The binder covers a largely helical surface of a Sel1 repeat family protein from Plectus sambesii, where alanines, a leucine, a valine and a tyrosine form a nonpolar patch with polar and charged residues around its edge. All structures and binding effects described here are predicted by computation, and none has been measured.

The target sequence is MYGMGKGVPQSDEEAVKWSRKAAEQGYAEAQFIMGMMYQEGKGVPQSDEEAVKWYKKAAGQGLAEAQANLGVMYQNGQGVPRSDEEAVKWYKKAAGQGLAEAQAYLALINMEKPGDQ

The starting design, an 86-residue minibinder, is SSRRYETLEEAVEALEEVAERLEAARGDRRRRRELIEELLEIVEQFGRLLERSGRSRDVAEGLEILIDAGDERAIRTFLRLWRRRQ

Structure prediction before any mutation:
Amino acid sequence: MYGMGKGVPQSDEEAVKWSRKAAEQGYAEAQFIMGMMYQEGKGVPQSDEEAVKWYKKAAGQGLAEAQANLGVMYQNGQGVPRSDEEAVKWYKKAAGQGLAEAQAYLALINMEKPGDQ
Amino acid sequence: SSRRYETLEEAVEALEEVAERLEAARGDRRRRRELIEELLEIVEQFGRLLERSGRSRDVAEGLEILIDAGDERAIRTFLRLWRRRQ
Repeated sequence: MYGMGKGVPQSDEEAVKWSRKAAEQGYAEAQFIMGMMYQEGKGVPQSDEEAVKWYKKAAGQGLAEAQANLGVMYQNGQGVPRSDEEAVKWYKKAAGQGLAEAQAYLALINMEKPGDQ
Repeated sequence: SSRRYETLEEAVEALEEVAERLEAARGDRRRRRELIEELLEIVEQFGRLLERSGRSRDVAEGLEILIDAGDERAIRTFLRLWRRRQ
């Protein structure tokens, strides 16, 4: 139990508070974490729109994982209008940094055509 | 003898099921290794089914890389993206 002055729970809300401070100072990994917390509703009400805002900041700073997640958001239309074109642009940036999931997602979206029966 | 899948959908359903078990087996190295081996067998059949339908095996190769890495989150994301394109 916290003692003097109030309990400060070890909780998702407390983690968000500290992650947000770092994210607002421009740390890309913290911005990526904020995006994930909003996407999953951990410590904040779930919001794809907020997740995209944070992913864009981290991806704009070149964080490959954020670039890949942003691509997925565009491909699914989560928090942004659906756009395979935007998804490919972000996947290429992440894949260009060697991120395996971005390479895999790019291969999937680049299929020549649906099955030929 | 290994289970045989007749359609892409059957293989994808199996991949999803085993990937879910892989996620649940976090911290159990032996169980995860067994599940990864199972996923690799399924993805090989998935690749053969793709070829029979005139599609590129590149999709199956991409998924195989994620399976080898044991990255169940990326595997499940990949399969969800696959389903949306069908």

The binder meets this surface mainly with its third and fourth helices. Each candidate is made from, and compared with, the best design so far, called the parent.

What does R73->A do in the binder's fourth helix? Computed binding goes down. The arginine only grazes target M36 and E40, yet with alanine the binder cannot be placed reliably. Such faint contacts explain little, though attraction to E40 may contribute.

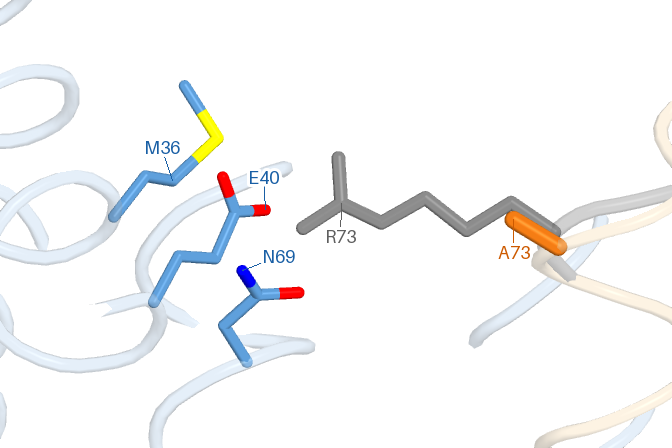
R73->A overlaid on the parent's pose near target M36, E40 and N69, with the old side chain gray, the new one orange and target residues blue. These views use one predicted model apiece and draw its polar contacts as dashes; a bond that most other predictions lack is treated as absent in the text.

And R73->E at the same position? It also underperforms in silico, and its placement is uncertain. Glutamate would bring a negative charge near target E40, but since alanine loses too, the missing arginine may be the common cause.

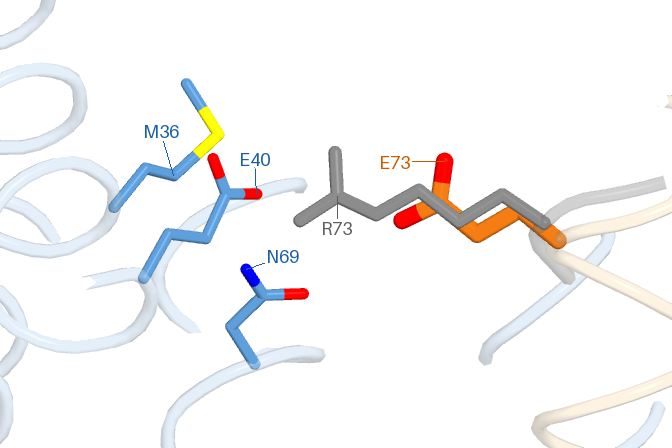
R73->E overlaid on the parent's pose, with target M36, E40 and N69.

How does A69->K fare in the third helix? Computed binding goes up sharply, and this candidate becomes the parent. Alanine has no lasting contact with the target, whereas lysine rests against target A100, and binder R55 now reaches target M111. The lysine's long hydrocarbon stem probably extends the nonpolar contact.

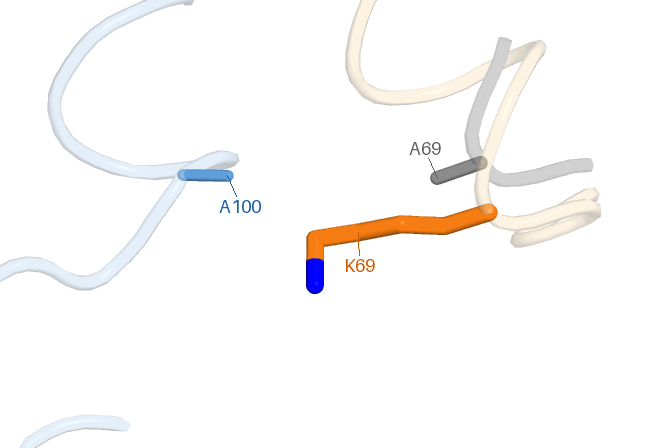
A69->K beside target A100.

What follows from T77->Y in the fourth helix? The candidate underperforms badly in silico. Threonine sits against target V72 and Y105, and tyrosine leaves no dependable model of the complex. A large ring plausibly overfills a space suited to a compact side chain.

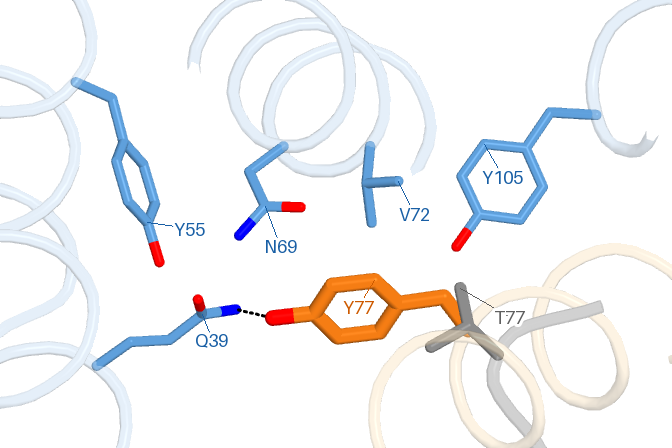
T77->Y with target Q39, Y55, N69, V72 and Y105.

What about L81->E/R85->Q, farther along that helix? Computed binding goes down steeply. In the parent, L81 lies against target V72, Q75 and Y105, while R85 forms salt bridges with target D84 and E112. The candidate has no well-defined placement. Burying a carboxylate would be costly, but this pair cannot separate the two effects.

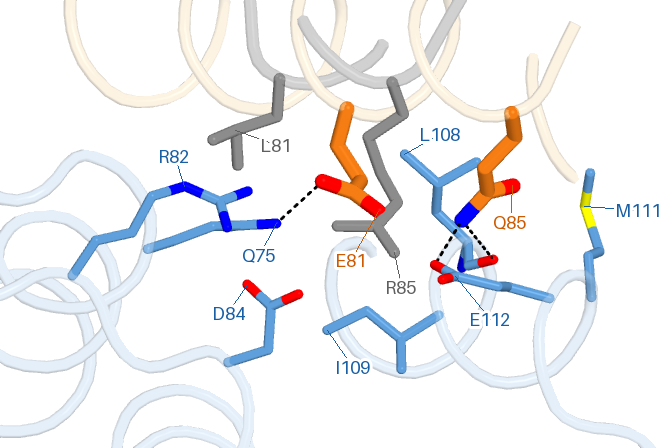
L81->E/R85->Q with target Q75, R82, D84, L108, I109, M111 and E112.

How do the same positions respond to L81->I/R85->A? The candidate falls far below the parent in silico. Isoleucine keeps target Y105 and gains L108, but gives up V72 and Q75. Alanine still touches target E112 but cannot form salt bridges. Either loss could matter.

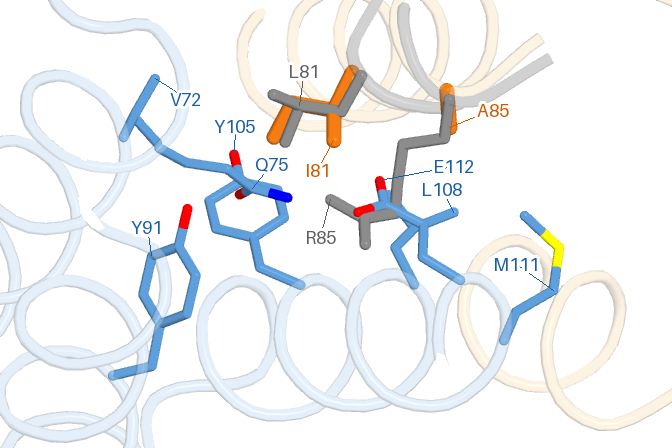
L81->I/R85->A with target V72, Q75, Y91, Y105, L108, M111 and E112.

What is the effect of D71->E/R85->E? Computed binding goes down a long way, and the binder's position becomes uncertain. D71, in the loop between the third and fourth helices, lies near the like charge of target E101, and glutamate keeps that charge. At 85, an acid replaces the partner of target D84 and E112, so repulsion is a possible, unisolated cause.

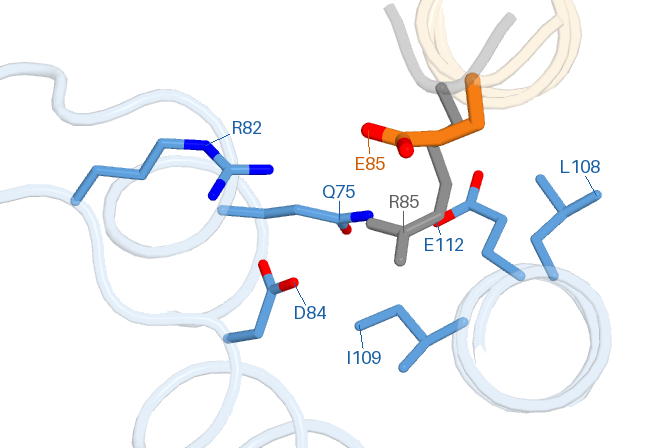
R85->E with target Q75, R82, D84, L108, I109 and E112.

What happens with L81->A alone? It underperforms by a wide margin in silico, with no trustworthy placement. A methyl group presumably cannot fill the space that leucine occupies among target V72, Q75 and Y105.

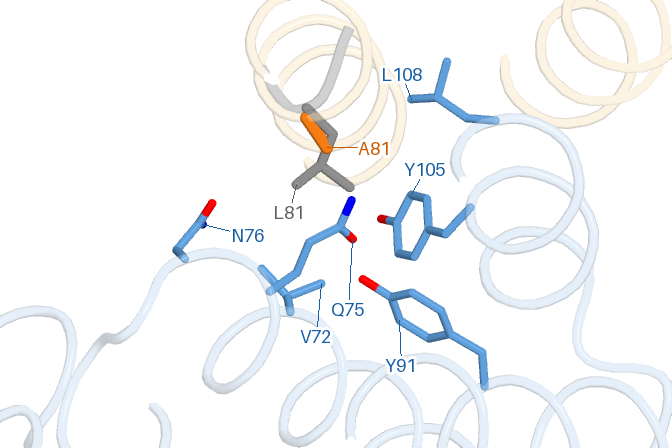
L81->A overlaid on the parent's pose, with target V72, Q75, N76, Y91, Y105 and L108.

How does F78->M compare, in the middle of the fourth helix? Computed binding goes down heavily. Phenylalanine covers target A104, Y105 and L108, while methionine yields no reliable complex. Both are hydrophobic, which suggests that the broad, rigid ring matters.

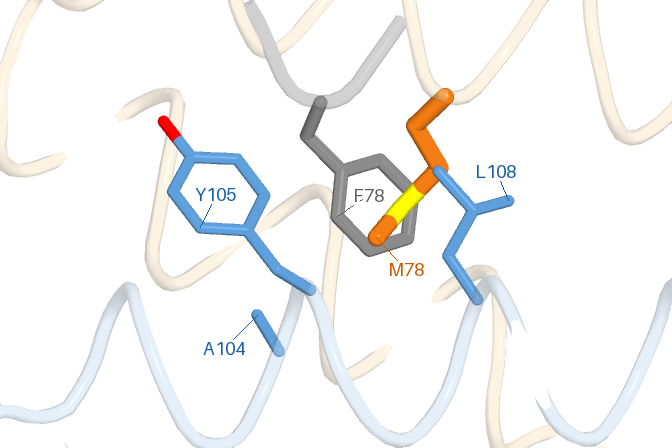
F78->M with target A104, Y105 and L108.

And F78->W? It outperforms the parent in silico and is carried forward. Tryptophan meets the same target residues, A104, Y105 and L108, so the gain may come from a larger aromatic face covering them more fully.

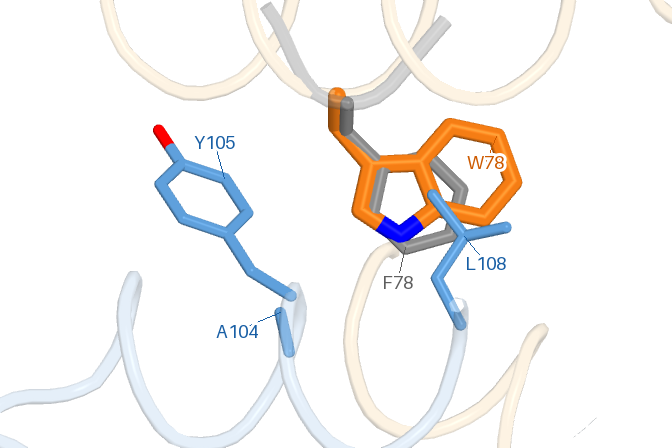
F78->W with target A104, Y105 and L108.

What does D71->A do in the loop? Computed binding goes down sharply, and the binder can no longer be placed with confidence. The substitution removes a negative charge near target E101, so the contacts do not explain the loss. Aspartate may help shape the binder's own loop, which could also bear on the earlier glutamate candidate.

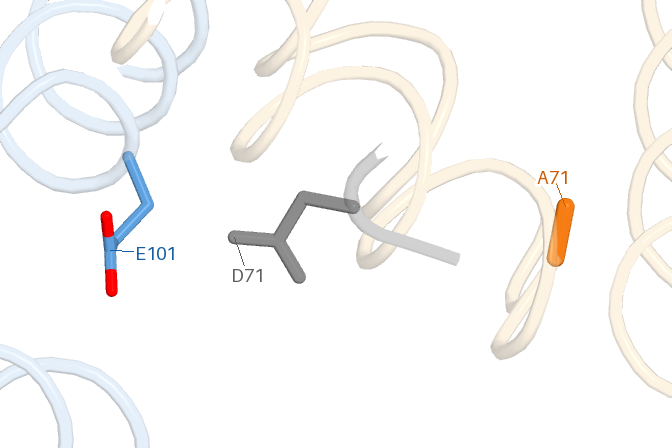
D71->A overlaid on the parent's pose, with target E101.

Where does L81->V leave the design? It underperforms severely in silico. Leucine touches target Q75 and Y105 in this parent, whereas valine touches V72 and L108, and binder R85 now sits near the like charge of target R82. Valine, like isoleucine, branches close to the backbone and probably cannot match leucine's fit.

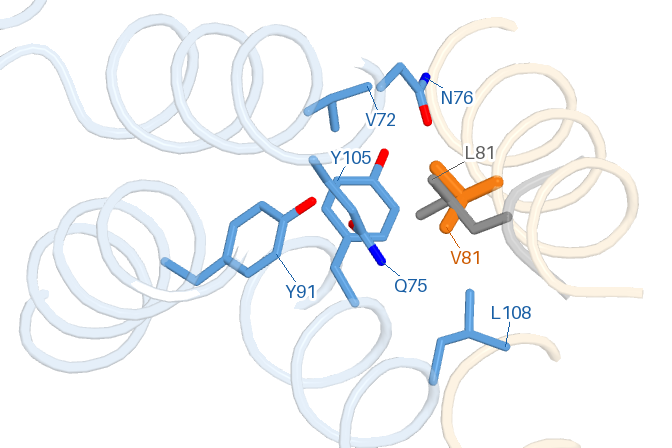
L81->V with target V72, Q75, N76, Y91, Y105 and L108.

What comes of L81->N? Computed binding again goes down greatly. Asparagine hydrogen-bonds to target Q75 but loses the nonpolar contact with Y105. Binder R55 also leaves target M111, and binder R85 loses its hydrogen bonds to the backbone of target L108 and I109. The new polar bond apparently cannot replace leucine's packing.

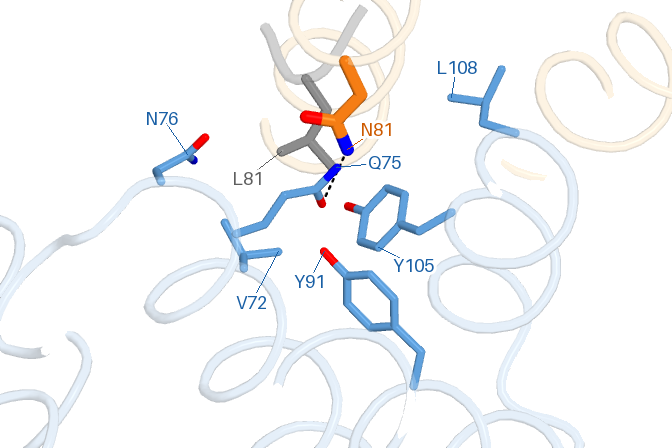
L81->N with target V72, Q75, N76, Y91, Y105 and L108.

How does R85->D behave near the binder's C-terminus? It underperforms markedly in silico. In this parent, arginine lies along target L108 and I109 and hydrogen-bonds to their backbone. Aspartate loses those interactions and sits against target E112. A short acid that cannot donate hydrogen bonds seems poorly suited to backbone carbonyls and a neighboring glutamate.

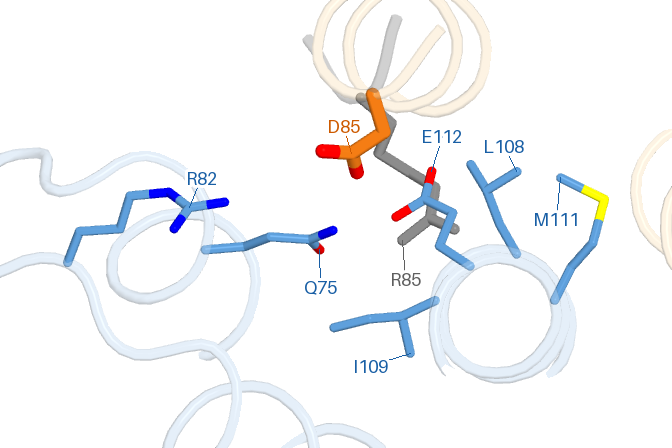
R85->D with target Q75, R82, L108, I109, M111 and E112.

What does V59->F bring to the third helix? Computed binding goes down steeply. Valine nestles against target L108 and M111, and with phenylalanine no convincing placement emerges. The ring is probably too bulky for this part of the patch.

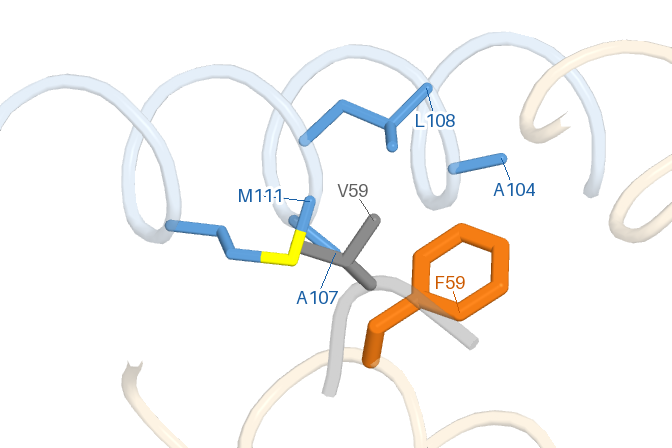
V59->F with target A104, A107, L108 and M111.

What does K69->R do? Computed binding stays about level, and the parent keeps its lysine. Arginine rests against target A100 just as lysine does, suggesting that either long, basic side chain can supply this contact.

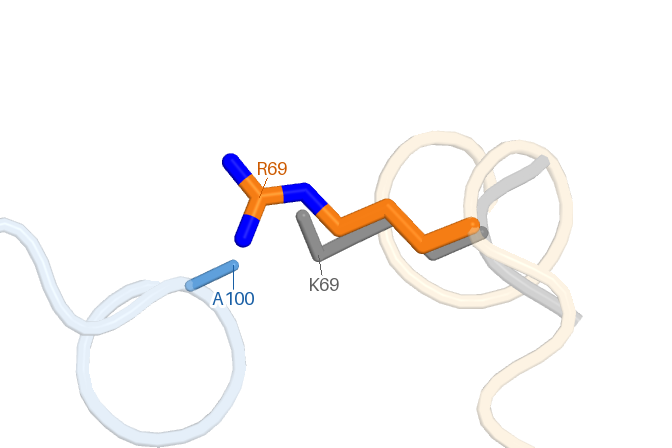
K69->R beside target A100.

How does W82->E turn out in the fourth helix? The candidate underperforms by far in silico. Tryptophan covers target L108 and M111, while glutamate only brushes L108. Binder L81 gains contact with L108, but binder V59 loses both L108 and M111, and binder R85 loses its bond to the target I109 backbone. The large ring seems to support a whole cluster of contacts.

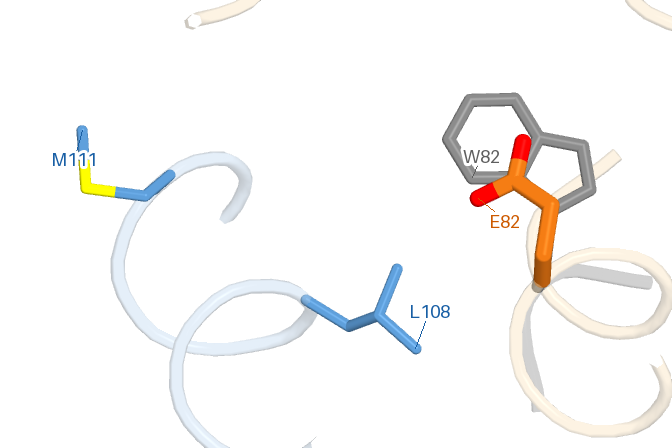
W82->E with target L108 and M111.

What results from G62->A/R85->Q? Computed binding goes up, and both substitutions are kept. In the third helix, glycine scarcely reaches target A104, whereas alanine sits against it and may also steady the helix. Glutamine gives up target I109, keeps the contact and backbone hydrogen bond with L108, and adds a hydrogen bond to Q75. Neither substitution can take the credit alone, but the result points to L81->E as the likelier problem in the earlier pair with R85->Q.

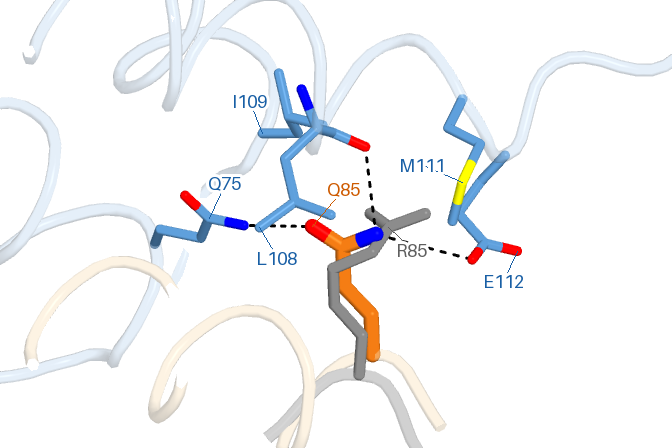
R85->Q with target Q75, L108, I109, M111 and E112.

This candidate is the best overall. It carries G62->A/A69->K/F78->W/R85->Q, has a confidently predicted interface and far outperforms the starting design in silico.

Its sequence is SSRRYETLEEAVEALEEVAERLEAARGDRRRRRELIEELLEIVEQFGRLLERSGRSRDVAEALEILIDKGDERAIRTWLRLWRRQQ

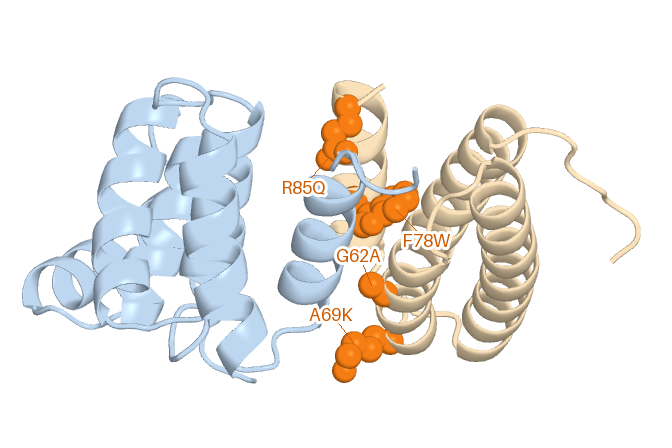
The final complex, with the target pale blue, the binder pale orange and side chains that differ from the start as orange spheres.

The predictions favor a closely fitted nonpolar core. Binder position 78 needs an aromatic ring over target A104, Y105 and L108, with tryptophan ahead of phenylalanine, and W82 covers target L108 and M111. Position 81 prefers leucine, against target V72, Q75 and Y105, to every replacement tried. Compact side chains suit 59 and 77, and alanine at 62 fits against target A104, though it is tested only in a pair. Binder L66, against target A100, E101 and A104, and binder R84, hydrogen-bonded to target N76, also contribute contacts but are never varied.

At the rim, the predictions favor lysine or arginine at 69, a hydrogen-bond donor such as glutamine or arginine at 85, and keeping D71 and R73, although their contacts say little about why. They argue against large rings at 59 or 77, methionine at 78, shorter or polar side chains at 81, and acids at 82 or 85.